Designing a nanobody against a RatA family toxin

The target was a RatA family toxin from a type II toxin-antitoxin system of Alphaproteobacteria. Its binding site was a largely hydrophobic surface of helices and strands, bordered by loops and lysines.

Target sequence: MPRLSKQLVIEHRADEVFDLVADIKRYPEFIKWIRTMKVSGEREEDGVRKYRGEVDVGFKGFSERFATDIAADDENRTVEVSLARGPFKKLQNRWKMSPDGELGTVVDFFIDYEFRNPVLSLLAKANTTLAVNKIMKSFIDEADRRYGERRT

Starting nanobody sequence: EVQLVESGGGVVQPGGSLRLSCAASGFTVSTSVMYWYRQAAGIERELIASILSSGILYYVKSVKGRFTISRDNSENTMYLQMNSLRAEDTGLYYCAKLELPSEPEGIFLGLFRDYWGQGTLVTVSS

This is the structural model for those sequences.
């Protein structure tokens, strides 16, 4: 089943990268495949912000809708994403942002997912790394746009 | 236009054999992900066998060893050879084609479409 752990460095501060990842309502502005994102159920429990994202993804006549539950922990700079509703049998996603000096971030990314359709899960396994890399590039490009490119 | 036409269903005794055909038009079988589903009365459709574009095969446990999926690229046709048939195999058998986006992000996000045939009836009775 598709499972990926990946570590990368982003040339922006950890608080900036955390804010970017946690701000899911703006994902349609920079992630090509996300058409809409509706955020609901916003609350805070013990310093952890919790909310639900209802997302519509689409490309060239294909579309899908699902919902996720998000826990954004400002103190530990983690964003945890779990399945609420959709085509998945299971979905777990976790982001952790750690400072890399004064101007950088080490991002630890984890995803573990399975679709209800077992053939689709098998096909997704072959594409998970490439898809995640493309999505990460969208976050890096947006960080550069919001916060300015930091190194030459 | 994508079309799928199943044939080869019929009445057979337990222990018998049938070969189902899925004639395809509007796409190439050899480069497509295709399925066989079946539906018994009062039950939801179930996936029973798949062939990937690579030629990798998948079978559910209840048919593995008895059913064989194959394709003939020159006739653009997928087959299901059903041996050692049981009463439980009675049902309407559908072939289907999976359409996927070309981009890995779309597959990763679970984007797809299915195209279905009309079904062919298989009855296993003594």
């Amino acid at each position: 089943m598709p499972r990926l752990s990946k570590q990368l460095v982003i040339e922006h501060r950890a608080d900036e990268v955390f804010d970017l990842v946690a701000d899911i309502k703006r994902y349609p502005e920079f992630i090509k495949w996300i058409r809409t994102m509706k955020v609901s159920g916003e609350r805070e429990e013990d310093g952890v912000r919790k909310y639900r994202g209802e997302v519509d993804v689409g490309f060239k006549g294909f579309s899908e809708r699902f919902a996720t539950d998000i826990a954004a922990d400002d103190e530990n700079r983690t964003v945890e994403v779990s399945l609420a509703r959709g085509p998945f049998k299971k979905l777990q996603n976790r982001w952790k942002m750690s400072p890399d000096g004064e101007l950088g971030t080490v991002v630890d990314f984890f995803i573990d997912y399975e679709f209800r359709n077992p053939v689709l899960s098998l096909l997704a396994k072959a594409n998970t790394t490439l898809a995640v890399n493309k999505i990460m590039k969208s976050f890096i490009d947006e960080a550069d746009r919001r916060y300015g490119e930091r190194r030459t | 236009e994508v079309q799928l036409v199943e044939s080869g269903g019929g009445v057979v005794q337990p222990g018998g054999s049938l070969r189902l055909s899925c004639a395809a038009s509007g796409f190439t079988v050899s480069t497509s992900v295709m399925y066989w589903y079946r539906q018994a009365a009062g039950i939801e459709r179930e996936l029973i066998a798949s062939i990937l574009s690579s030629g990798i095969l998948y079978y559910v446990k209840s048919v593995k060893g008895r059913f064989t999926i194959s394709r003939d690229n020159s006739e653009n046709t997928m087959y299901l050879q059903m041996n050692s048939l049981r009463a439980e195999d009675t049902g309407l058998y559908y072939c289907a084609k999976l359409e996927l986006p070309s981009e890995p992000e779309g597959i990763f996000l679970g984007l797809f479409r299915d195209y279905w045939g009309q079904g062919t009836l298989v009855t296993v009775s003594s």

All structures and binding effects here were a model's plausible guesses, not measurements. Numbering is sequential along each chain, not by antibody convention. The binder initially made most contacts through CDR3, the third of its binding loops.

Trial 1. The starting design's CDR3 received L to Y at position 98 and P to N at position 104. L98 had grazed target L123, while P104 had rested on target N127, L130, A131 and K134. With these changes, predicted affinity fell sharply, and both were dropped. No reliable bound arrangement emerged; losing proline's rigidity or crowding the loop's base may have contributed.

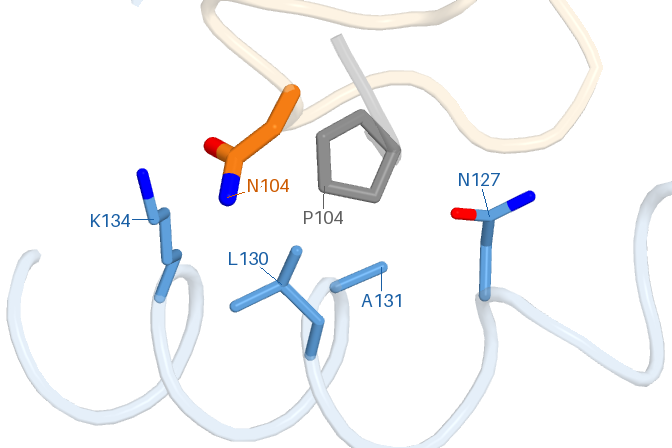
P104N beside target N127, L130, A131 and K134, with the old side chain gray, the new one orange and target residues blue. The close-ups each come from a single predicted structure, whose polar contacts are dashed; the discussion ignores those that don't recur across predictions.

Trial 2. CDR3 took G to L at position 110 and F to Y at position 112. G110 had brushed target E64, F115 and L120; F112 had lain against that same leucine. For this variant, predicted affinity declined, so the starting design stayed. L110 reached target F66, F88 and F115, but binder Y35 lost its hydrogen bond to target N117, suggesting that added bulk shifted the binder.

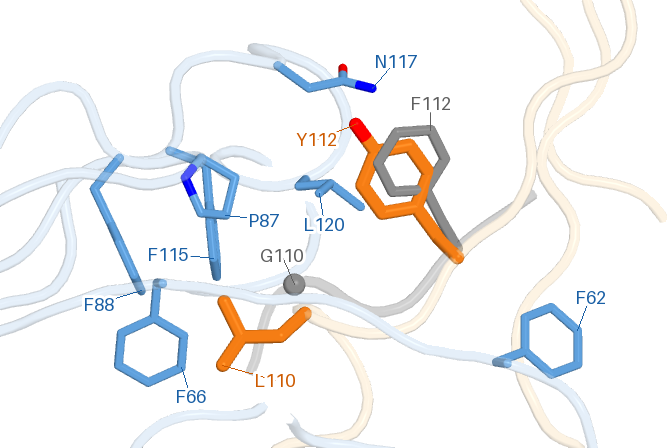
G110L and F112Y near target F66, F88, F115 and L120.

Trial 3. The substitutions were L to M at position 111 and F to Y at position 112. L111 had contacted target V57, F62, S63 and E64, and F112 target L120. The pair was roughly neutral for predicted affinity and was not kept. M111 exchanged target S63 and E64 for G58 and F59, while Y112 retained its partner, apparently an even trade.

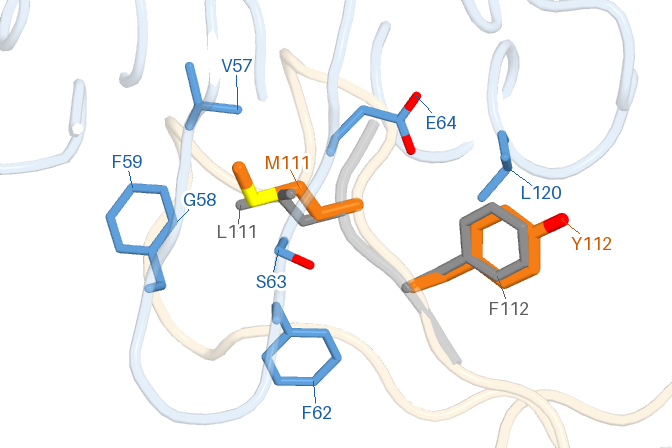
L111M and F112Y near target V57, F59, F62 and L120.

Trial 4. CDR1 received V to L at position 33, and CDR2 Y to I at position 58. V33 had skimmed target V119 and L123, and Y58 target P118. With the binder so modified, predicted affinity held steady, and neither was retained. L33 settled against target V119, while binder L111 left target V57, perhaps cancelling any gain.

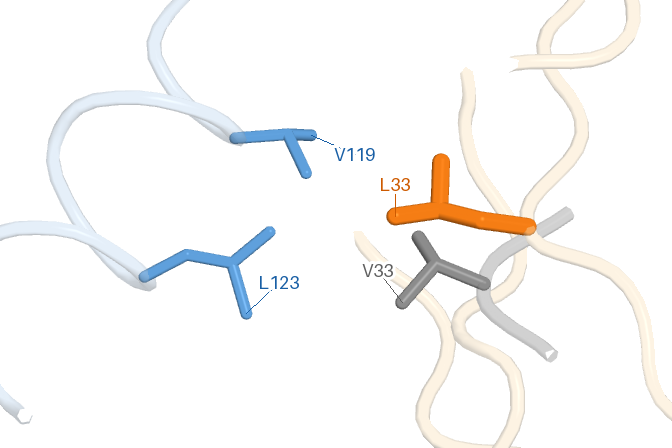
V33L beside target V119 and L123.

Trial 5. CDR3 took L to V at position 100 and E to D at position 103. L100 had leaned on target L123, and E103 on target W33 and F59. For this variant, predicted affinity improved, making it the running best. V100 made only light contact, but D103 formed a salt bridge with target K60, and binder F108 gained a backbone hydrogen bond to target Y113. The shorter acid may have placed its charge better, though either substitution could have helped.

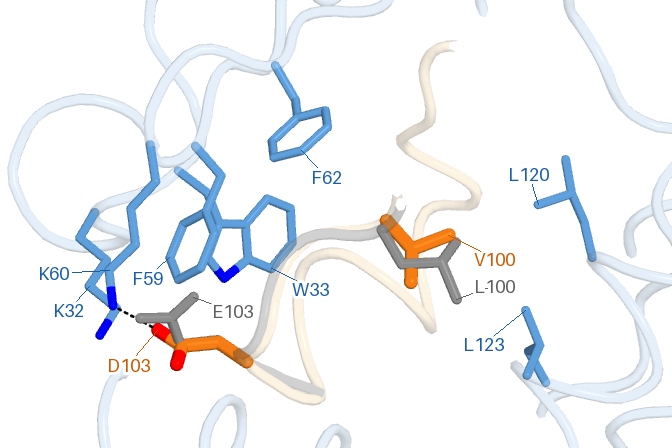
E103D and L100V near target W33, F59, K60 and L123.

Trial 6. Next came V to I at position 29, in CDR1, and F to N at position 112. V29 had lacked a stable target partner; F112 had touched target L120. The substitutions enhanced predicted affinity and were carried forward. I29 still lacked a partner and N112 still met target L120, so the contacts did not explain the gain.

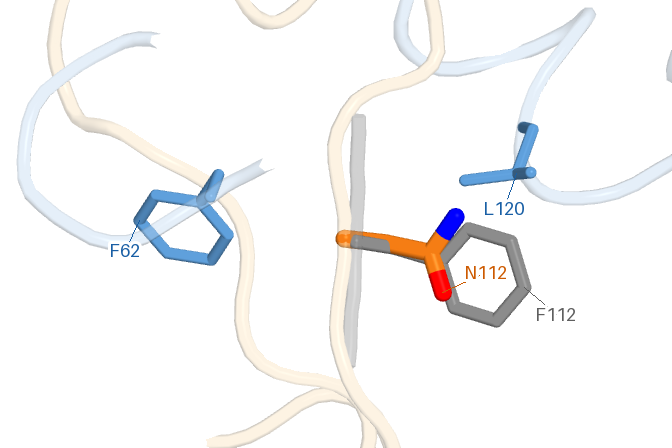
F112N beside target F62 and L120.

Trial 7. CDR3 received D to E at position 103 and G to A at position 110. D103 had touched target F59 and paired with target K32 and K60; G110 had grazed target F115 and L120. With these changes, predicted affinity fell, and both were discarded. E103 met target W33 and A110 target P87 and F115, but the salt bridges and binder F108's hydrogen bond vanished, probably outweighing the added packing.

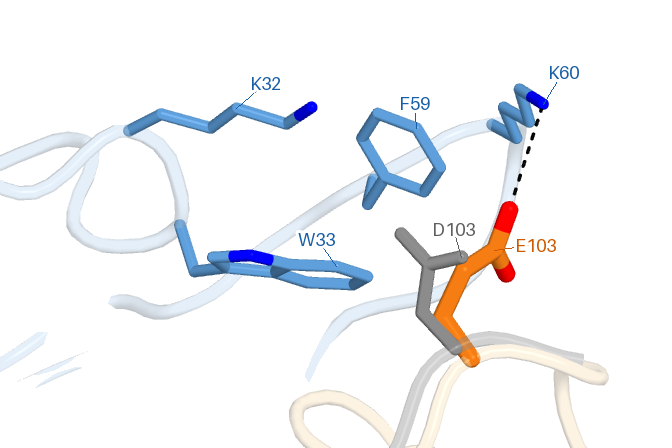
D103E near target K32, W33, F59 and K60.

Trial 8. CDR1 took V to I at position 33, and CDR2 L to I at position 52. Both old residues had brushed target V119. For this variant, predicted affinity improved, and it became the running best. Neither isoleucine made firm contact, but binder L57 now lay against target V119 and L122, suggesting an indirect improvement in hydrophobic fit.

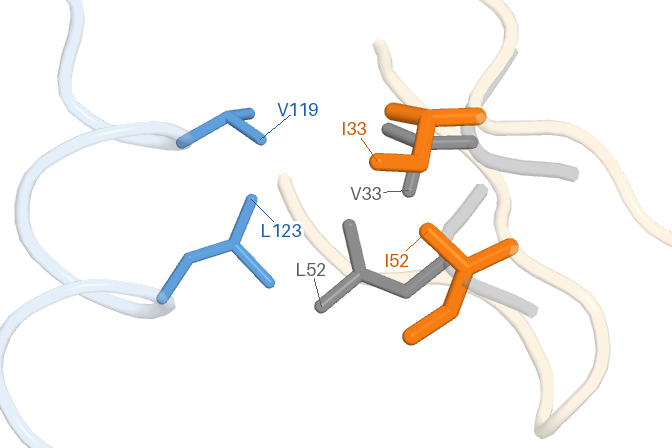
V33I and L52I beside target V119 and L123.

Trial 9. The binder received I to P at position 33 and L to F at position 98. I33 had skimmed target V119 and L123, and L98 target V119 and L120. The substitutions greatly reduced predicted affinity and were dropped. F98 pressed on target V119, but binder Y35 lost its hydrogen bond, and binder L47 and L57 lost packing. Proline's backbone constraint or phenylalanine's bulk may have distorted this face.

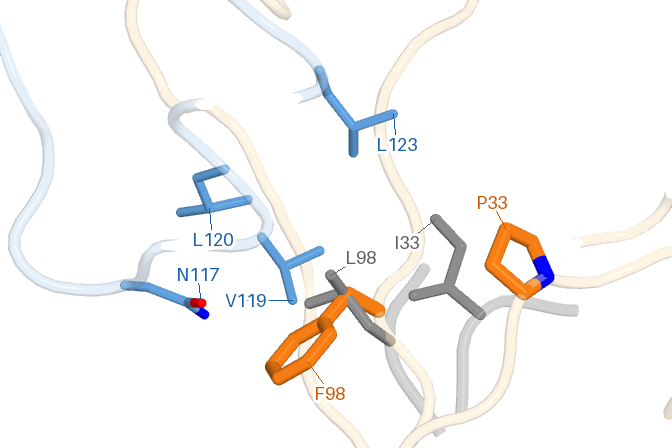
L98F and I33P near target N117, V119, L120 and L123.

Trial 10. CDR3 took V to F at position 100 and L to F at position 109. V100 had grazed target F62, L120 and L123; L109 had rested on target W33 and V57. With the binder so modified, predicted affinity fell, leaving the running best unchanged. F100 engaged target L123, and F109 added target F66 and I135. These contacts did not explain the decline, though the rings may have strained the loop.

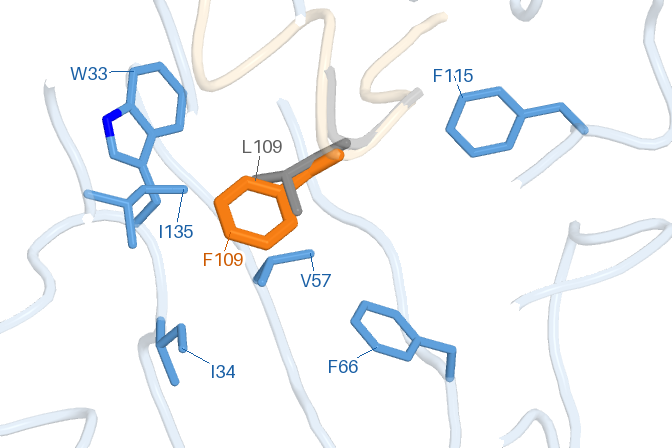
L109F among target W33, V57, F66 and I135.

Trial 11. CDR3 received V to I at position 100 and I to V at position 107. V100 had lightly touched target F62, L120 and L123; I107 had contacted target L123 and N127. For this variant, predicted affinity held steady, and the running best stood. Both positions kept their partners, as seemed reasonable for such similar side chains, although binder L109 left target V57.

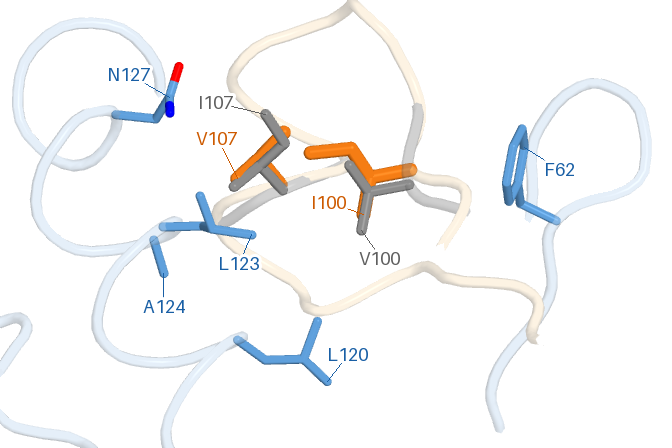
I107V and V100I near target F62, L120, L123 and N127.

Trial 12. CDR2 took L to M at position 57, and CDR3 V to G at position 100. L57 had lain against target V119 and L122; V100 had brushed target F62, L120 and L123. The substitutions sharply reduced predicted affinity and were discarded. M57 found no stable partner and G100 only grazed target F62, so lost hydrophobic packing and a looser loop were plausible causes.

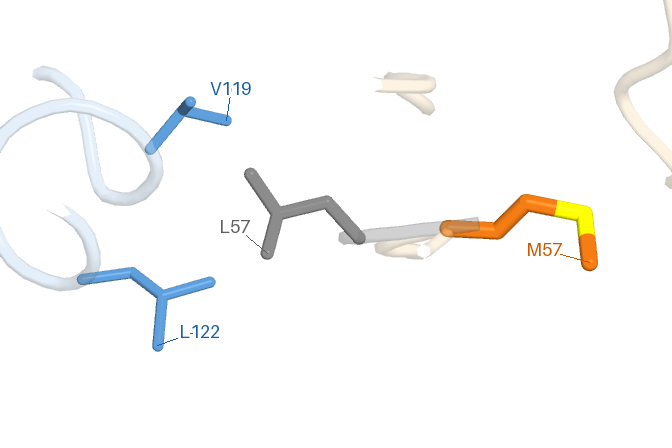
L57M beside target V119 and L122.

Trial 13. The binder received I to T at position 33 and N to Y at position 112. I33 had skimmed target V119 and L123; N112 had contacted target L120. With these changes, predicted affinity fell, and neither was kept. Both positions retained their partners, but binder L57's packing and F108's hydrogen bond disappeared, suggesting an indirect cost.

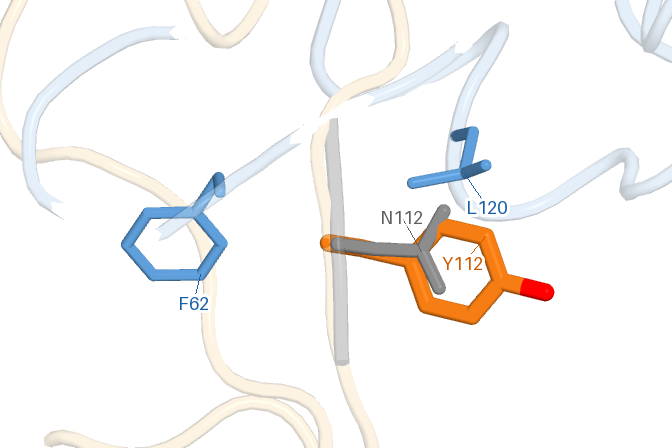
N112Y beside target F62 and L120.

Trial 14. CDR3 took L to D at position 98 and I to N at position 107. L98 had grazed target V119 and L120; I107 had leaned on target L123 and N127. For this variant, predicted affinity declined steeply, and it was set aside. No dependable complex emerged, but charged or polar groups probably suited these hydrophobic surroundings poorly.

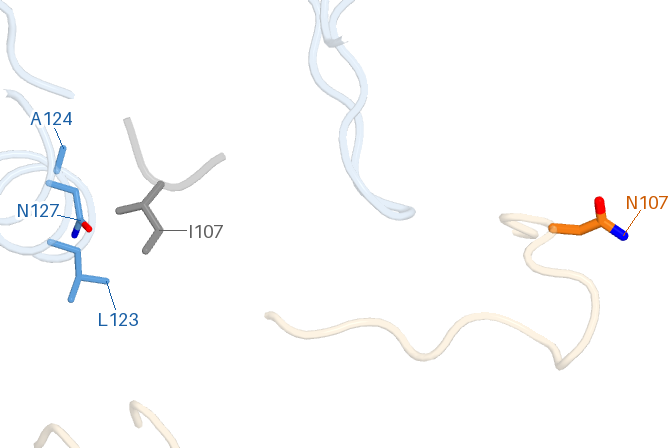
I107N, overlaid on the earlier design's pose, near target L123, A124 and N127.

Trial 15. CDR3 received G to A at position 106 and N to Y at position 112. G106 had made no lasting target contact; N112 had touched target L120. The substitutions greatly reduced predicted affinity and were dropped. Y112 kept that contact, but binder I107 shifted from target N127 to A124, binder L57 left target V119, and F108's hydrogen bond broke. The loop may have needed glycine's flexibility, though tyrosine could have shared the blame.

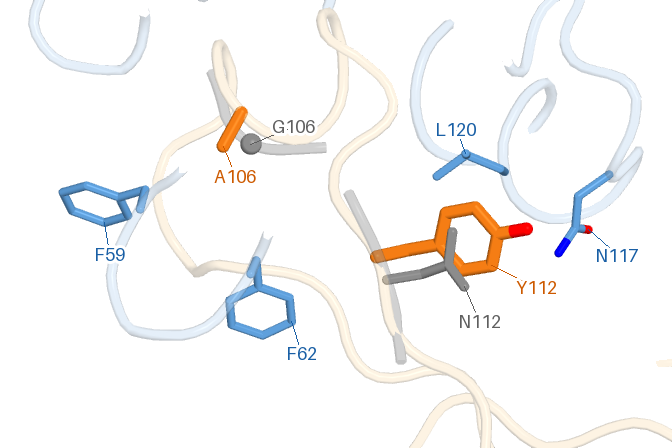
N112Y and G106A near target F59, F62, N117 and L120.

The best design overall came from trial 8. Carrying V29I, V33I, L52I, L100V, E103D and F112N, it was predicted to bind far better than the start.

Final sequence: EVQLVESGGGVVQPGGSLRLSCAASGFTISTSIMYWYRQAAGIERELIASIISSGILYYVKSVKGRFTISRDNSENTMYLQMNSLRAEDTGLYYCAKLEVPSDPEGIFLGLNRDYWGQGTLVTVSS

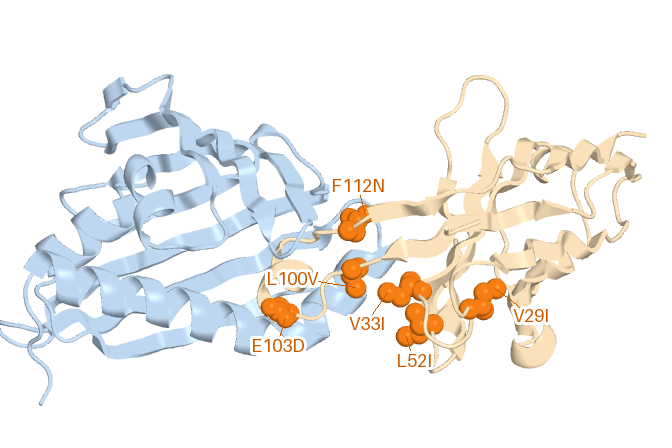
The final complex, with the target pale blue, the binder pale orange and side chains differing from the start as orange spheres.

The predictions favored a hydrophobic CDR3 core: aromatic F108 between the target's helix and strand residues, hydrogen-bonded through the backbone to target Y113, and flanked by binder P104, I107, L109 and L111. Around it, they favored a short acid at binder position 103 near the target's lysines, a modest branched side chain at 100, asparagine at 112, L57 against target V119 and L122, and Y35 hydrogen-bonded to target N117.

They disfavored variants with aromatic or charged residues at binder position 98, rings at 100 and 109, proline at 33, asparagine at 104 or 107, or replacements for G106 and G110. Because substitutions came in pairs, each single-position preference remained an inference.